# A nanobody against a bacterial disulfide isomerase

A tryptophan at the very start of the chain marks this site on a gammaproteobacterial disulfide isomerase/thiol-disulfide oxidase. Nearby lie a short helix and a hydrophobic strand, which pairs with the nanobody's CDR3. All structures and binding effects here come from prediction, not laboratory measurement.

Target: MWQKMEKASWILDGKKDAPVVLYVFADPFCPYCKQFWQQARPWVESGKVQLRTLLVGVIKPESPATAAAILAAKDPAKTWHDYEASAGKMKLEVPAFIPRRR

Starting nanobody: QVQLVESGGGLVQAGGSLRLSCAASGFTISVWRMEWYRQAPGKEREGVALISPDGHGTRYADSVKGRFTISRDNAKNTVYLQMNSLKPEDTAVYYCNVLRDASPFLIIRYWGQGTQVTVSA

The two are predicted to dock like this:
Amino acid sequence: MWQKMEKASWILDGKKDAPVVLYVFADPFCPYCKQFWQQARPWVESGKVQLRTLLVGVIKPESPATAAAILAAKDPAKTWHDYEASAGKMKLEVPAFIPRRR
Amino acid sequence: QVQLVESGGGLVQAGGSLRLSCAASGFTISVWRMEWYRQAPGKEREGVALISPDGHGTRYADSVKGRFTISRDNAKNTVYLQMNSLKPEDTAVYYCNVLRDASPFLIIRYWGQGTQVTVSA
Repeated sequence: MWQKMEKASWILDGKKDAPVVLYVFADPFCPYCKQFWQQARPWVESGKVQLRTLLVGVIKPESPATAAAILAAKDPAKTWHDYEASAGKMKLEVPAFIPRRR
Repeated sequence: QVQLVESGGGLVQAGGSLRLSCAASGFTISVWRMEWYRQAPGKEREGVALISPDGHGTRYADSVKGRFTISRDNAKNTVYLQMNSLKPEDTAVYYCNVLRDASPFLIIRYWGQGTQVTVSA
């Protein structure tokens, strides 16, 4: 159990060897998460901080499908980055249903 | 300046013992969970031991139970890993880290730089 965070399906943002690791539980429609993401940019870009984002689907009825769309993208890390950089305005292709295991 | 510095690694023969230290500076470990991880060449980093902020909650990976002991001395801002009955399979870089739930949506972990432990047959 205590090792579960290292094996979870998180999205990497930053250098893998950055010494500060922030596990962020983020809903695609959370405004505070977007503000936090923006405030973290200098630290991530400097290589001091890495974000490990665990997408959750709790704020809106659309949240689970939106999280699944990001995780299903060809490059989830880039898709998440572009989505947050756009303040959530980027259009995503949301599946007709959400796979149960995601 | 925040730092975690591991020490006490080295070369040791199988059956031997080592004591690793992880000294923190720039912050106080008393409210942080402290953990030891290790990474052998070609393997994923794996958890070895953890200790709660007050020192009373400890857990160990099955592969090290009965051989390794984690402890902390909050007054010295340091965590220790006593490693006894060492096996070649224990060869790895050992990392300490601190971990804290900062909020319901944010967990913070800070890693040290690591110390090499090599156990010869």

Numbering is sequential along each chain, not an antibody scheme. Each round makes substitutions in the baseline, the best nanobody so far, and is compared with it.

## CDR3 and the framework

Q: I107 touches target M5, Y23 and F25, while R109 forms a salt bridge with target E6. Their backbones hydrogen-bond to target Y23 and V21, respectively. What does I107→P + R109→K do?

A: It is predicted to weaken binding greatly and is dropped. No reliable pose emerges. Proline lacks the backbone NH used in strand pairing, a plausible cause, though lysine may contribute.

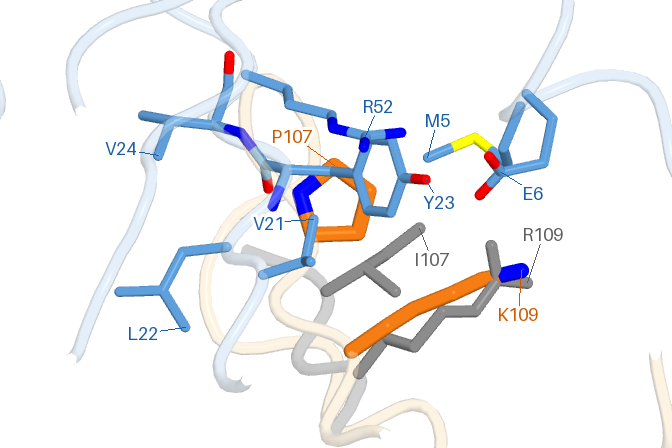
I107→P + R109→K overlaid on the earlier pose near target M5, E6, V21 and Y23, with old side chains gray, new ones orange and target residues blue. Dashes in these pictures mark polar contacts in a single prediction; some don't hold up in repeat predictions, and the text doesn't count them.

Q: Framework A49 grazes target W2. F105 rests against target Y32 and makes a backbone hydrogen bond to target F25. What about A49→I + F105→W?

A: The pair is predicted to strengthen binding and becomes the baseline. W105 keeps the old contacts and adds target V24 and F36, while I49 stays peripheral. The larger ring probably covers more hydrophobic surface, but neither substitution is tested alone.

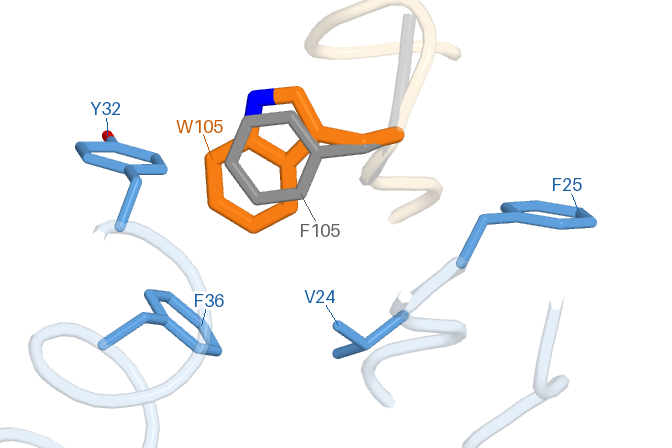
F105→W with target V24, F25, Y32 and F36.

Q: Framework E46 only brushes target Q3. What follows from E46→T?

A: Predicted binding is essentially unchanged, so the baseline stays. T46 is equally marginal, and the nanobody's L106 loses contact with target F36.

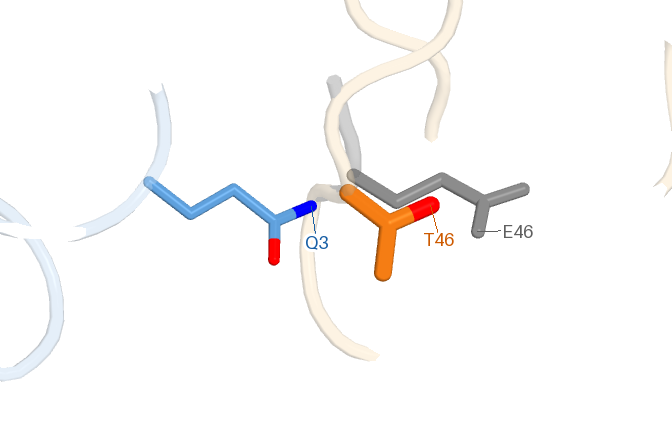
E46→T with target Q3.

Q: Framework G47 skims target W2 and Q3, and Y110 lies against target P19 and V20. How does G47→T + Y110→F fare?

A: Binding is predicted to weaken sharply, and both are discarded. T47 hydrogen-bonds to target Q3, but F110 retains only V20. Nanobody R33 and L99 replace L50 against target W2, suggesting that the added hydrogen bond comes with an unfavorable rearrangement.

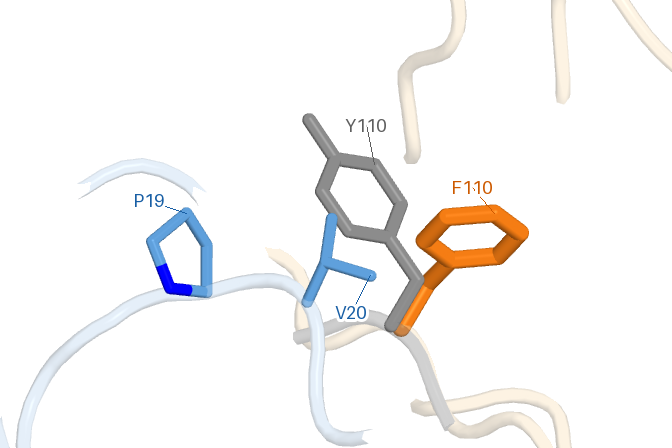
Y110→F with target P19 and V20.

## Along the CDR3 strand

Q: P104 lightly touches target F25, and W105 covers target V24, Y32 and F36. What happens with P104→L + W105→D?

A: Much weaker binding is predicted, so neither is kept. The model finds no dependable pose. Aspartate likely suits this hydrophobic patch poorly, and losing proline may loosen the loop.

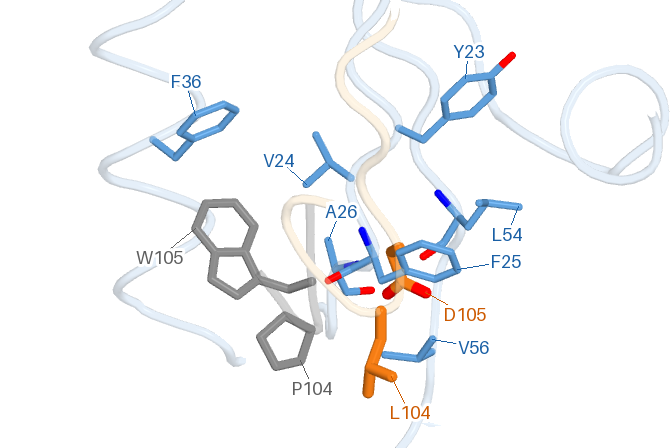
P104→L + W105→D overlaid on the earlier pose near target V24, F25 and F36.

Q: I107 sits against target M5, Y23 and F25, its backbone paired with Y23. What does I107→P do alone?

A: It is predicted to weaken binding severely and is rejected. The pose is again unresolved. Proline is therefore enough without the lysine, probably because it interrupts strand pairing.

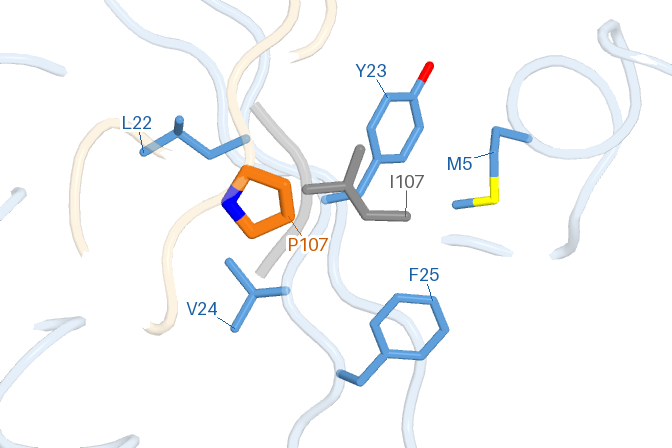
I107→P overlaid on the earlier pose near target M5, Y23 and F25.

Q: With I107 at those same contacts and Y110 against target P19 and V20, what comes of I107→D + Y110→G?

A: The baseline stands, as the pair is predicted to weaken binding greatly. No convincing complex forms. Both remove hydrophobic contact and tend to disfavor strands, so either could be responsible.

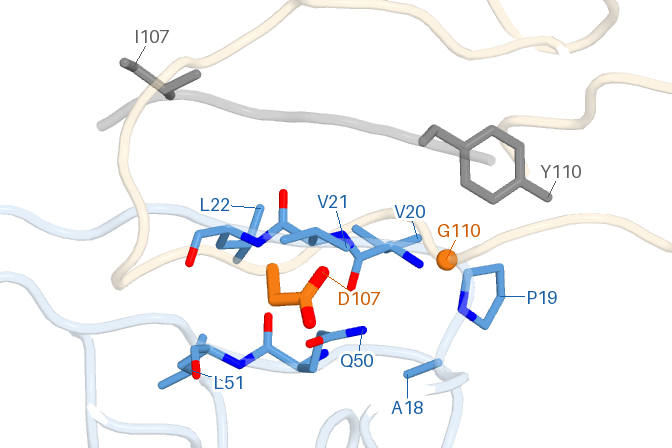
I107→D + Y110→G overlaid on the earlier pose near target P19, V20, V21 and L22.

## Around the target's tryptophan and strand

Q: T28 in CDR1 has no consistent target contact, and framework V48 grazes target W2. What is the effect of T28→S + V48→I?

A: Predicted binding holds steady, and the pair is not adopted. S28 still lacks a lasting contact and I48 remains marginal, as suits conservative changes outside the core.

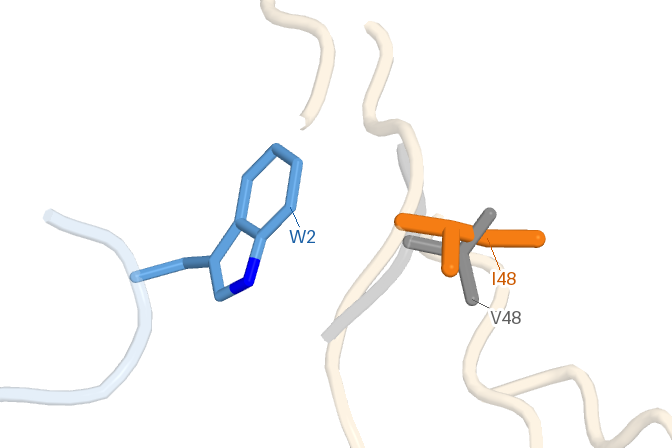
V48→I with target W2.

Q: G47 borders target W2 and Q3. In this baseline's model, R109 bonds to the target V21 backbone, without a clear salt bridge. What about G47→E + R109→K?

A: This is predicted to weaken binding substantially and is set aside. No pose is trustworthy. Glutamate may crowd the space glycine leaves, or lysine may replace arginine poorly; the round cannot separate them.

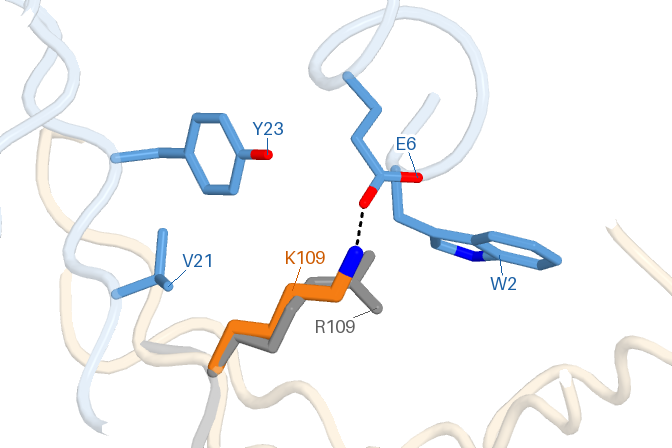
R109→K with target W2, E6, V21 and Y23.

Q: Framework I49 only skims target W2. How does I49→Q compare?

A: No appreciable change in binding is predicted, so I49 stays. Glutamine skims W2 too, suggesting that hydrophobicity matters little here.

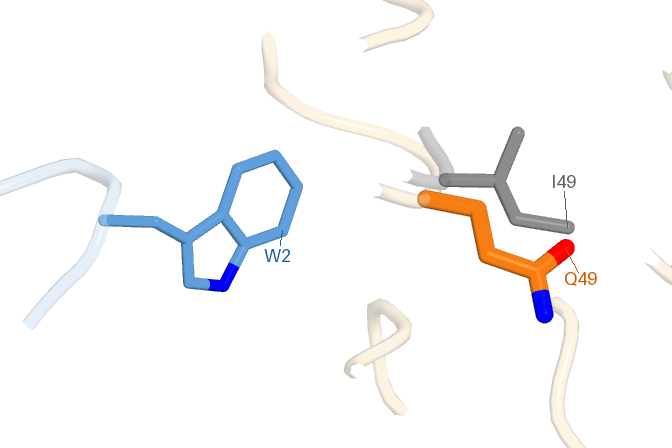
I49→Q with target W2.

Q: L50 in CDR2 leans on target W2, while D101 in CDR3 has no steady partner on the target. What does L50→N + D101→P bring?

A: It is predicted to strengthen binding, and both enter the baseline. N50 still meets W2, and P101 makes no stable contact. Elsewhere, the G47 backbone gains a hydrogen bond to target Q3, and nanobody L99 reaches target Y23. Proline may steady CDR3, or asparagine may let W2 settle differently, but neither can be credited alone.

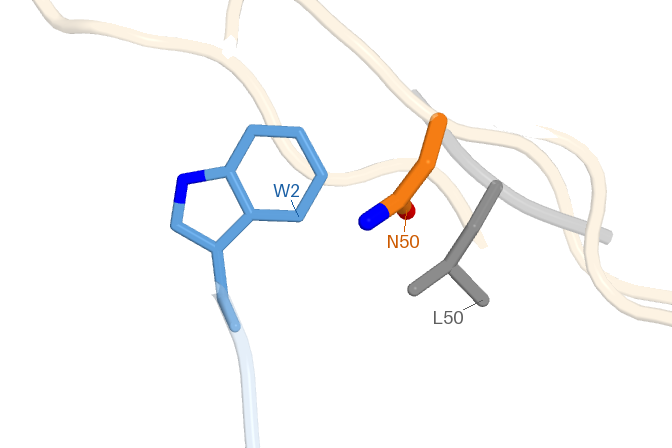
L50→N with target W2.

Q: N50 contacts target W2, and I108 contacts target L22. What results from N50→V + I108→F?

A: A steep weakening of binding is predicted, and the pair is dropped. The model settles on no pose. Phenylalanine could be too bulky beside L22, or branched valine could fit poorly against W2.

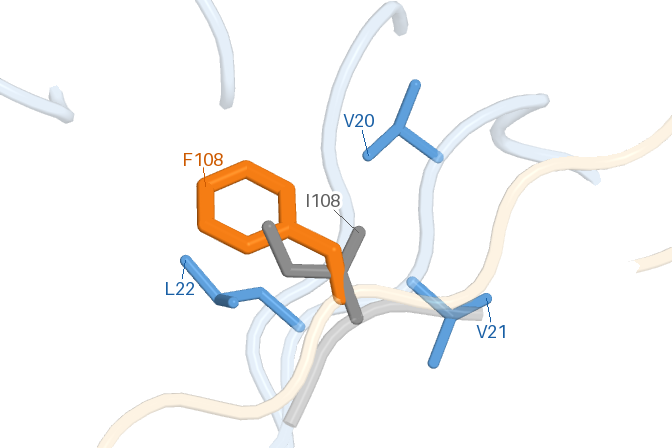
I108→F with target V20, V21 and L22.

## The aromatic and charged positions of CDR3

Q: W105 spans target V24, Y32 and F36, and R109 makes a salt bridge with target E6. How does W105→V + R109→K turn out?

A: Binding is predicted to weaken drastically, leaving the baseline in place. There is no reliable pose. Valine is probably too small to cover the patch, though lysine's share remains unknown.

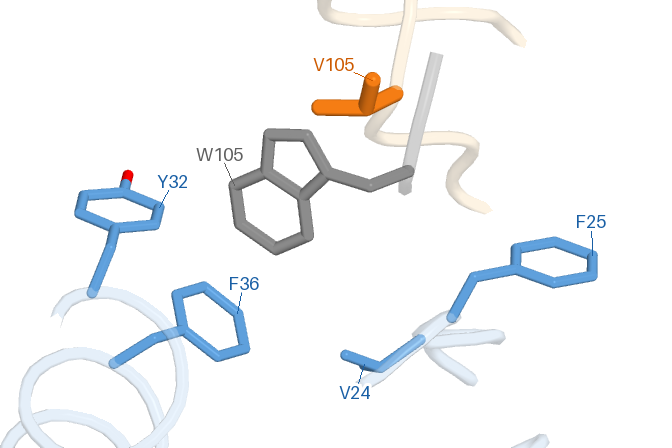
W105→V overlaid on the earlier pose near target V24, F25, Y32 and F36.

Q: R109 pairs with target E6 by charge and with target V21 by backbone. What does R109→L do?

A: Leucine is predicted to weaken binding greatly and is not kept. The pose becomes uncertain. A likely reason is that nonpolar bulk now faces E6 without balancing its charge.

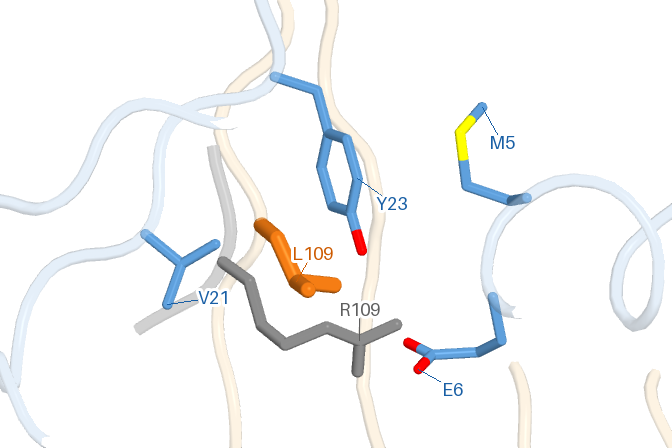
R109→L with target M5, E6, V21 and Y23.

Q: Starting from those same contacts with target E6 and V21, what about R109→G?

A: It is predicted to weaken binding, though less than leucine, and arginine stays. The V21 bond survives, but the salt bridge goes and nanobody W111 loses its packing against target P19. Nanobody E35, Y37 and L99 gain contacts with target W2, Q3 and M5, respectively. Glycine perhaps leaves room for this partial compensation.

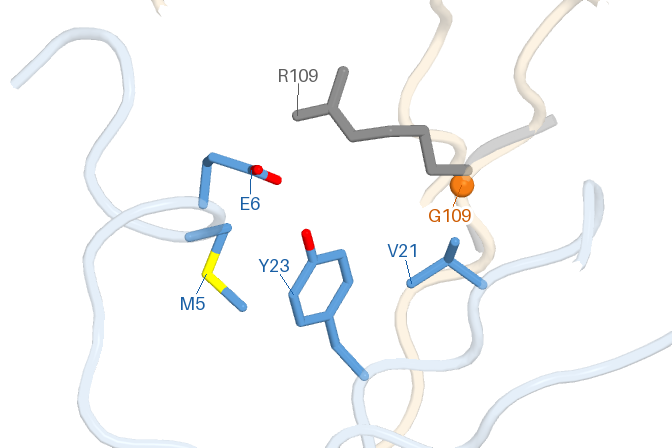
R109→G with target M5, E6, V21 and Y23.

Q: W105 lies across target V24, Y32 and F36 and bonds to the target F25 backbone. What follows from W105→Y?

A: Tyrosine is predicted to weaken binding, so tryptophan remains. Only the backbone bond persists, suggesting that the smaller, hydroxyl-bearing ring fits this patch less well.

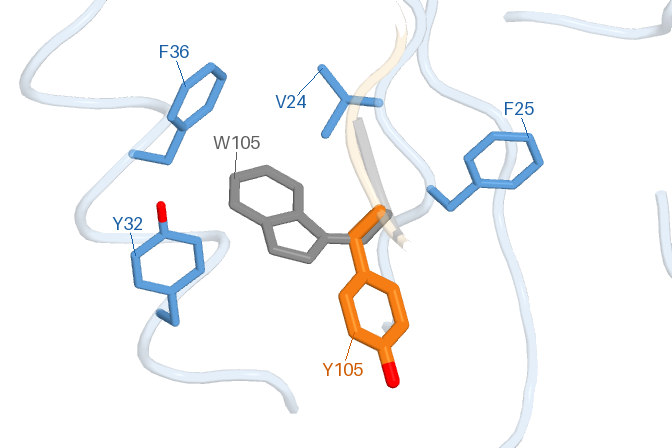
W105→Y with target V24, F25, Y32 and F36.

## The framework beside the target's N terminus

Q: E46 still only brushes target Q3, but the baseline now carries N50 and P101. What does E46→T do here?

A: This time it is predicted to strengthen binding and joins the baseline. T46 remains marginal, while nanobody E35 gains a hydrogen bond to target W2. The effect seems indirect and dependent on background; the contacts of T46 do not explain it.

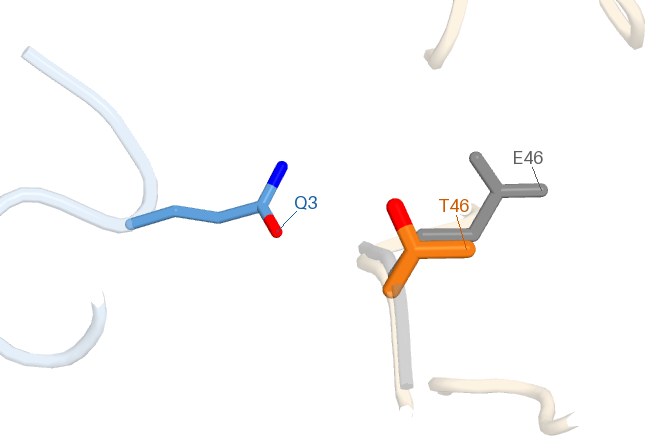
E46→T with target Q3.

## The whole interface

The best design carries E46→T + A49→I + L50→N + D101→P + F105→W. It has a confidently modelled interface and is predicted to bind much more strongly than the starting nanobody.

Final nanobody: QVQLVESGGGLVQAGGSLRLSCAASGFTISVWRMEWYRQAPGKERTGVINISPDGHGTRYADSVKGRFTISRDNAKNTVYLQMNSLKPEDTAVYYCNVLRPASPWLIIRYWGQGTQVTVSA

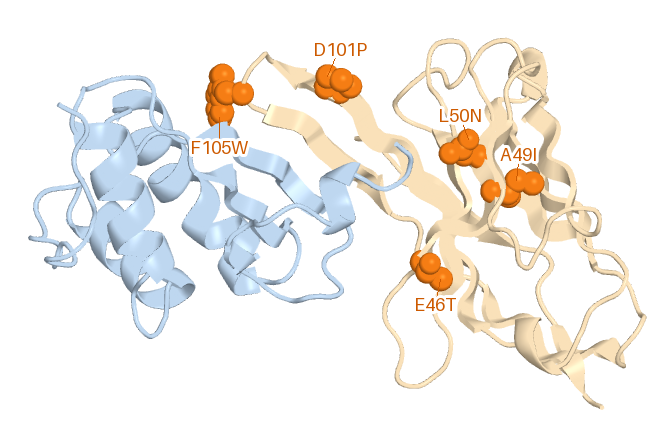
The final complex, with the target pale blue, the nanobody pale orange and side chains that differ from the start as orange spheres.

The predictions favor an unbroken CDR3 strand, with nanobody positions 105, 107, 109 and 111 bonding to the backbones of target F25, Y23, V21 and P19. They favor tryptophan at 105 over target V24 and F36, and arginine at 109 opposite target E6. Between them, aliphatic L106, I107 and I108 cover target M5, L22, F25 and F36, while aromatic Y110 meets target V20.

Around target W2, the favored design uses polar N50, R59 and E35, with G47 bonding to target Q3. It also carries T46 and P101, whose roles appear indirect. Nanobody positions 28, 48 and 49 tolerate the changes tried.

The predictions argue against proline at 107, tyrosine at 105, and leucine or glycine at 109. Aspartate at 105 or 107, valine at 50 or 105, lysine at 109, phenylalanine at 108, side chains at 47, and replacing P104 or Y110 also look risky, though that evidence comes only from paired substitutions.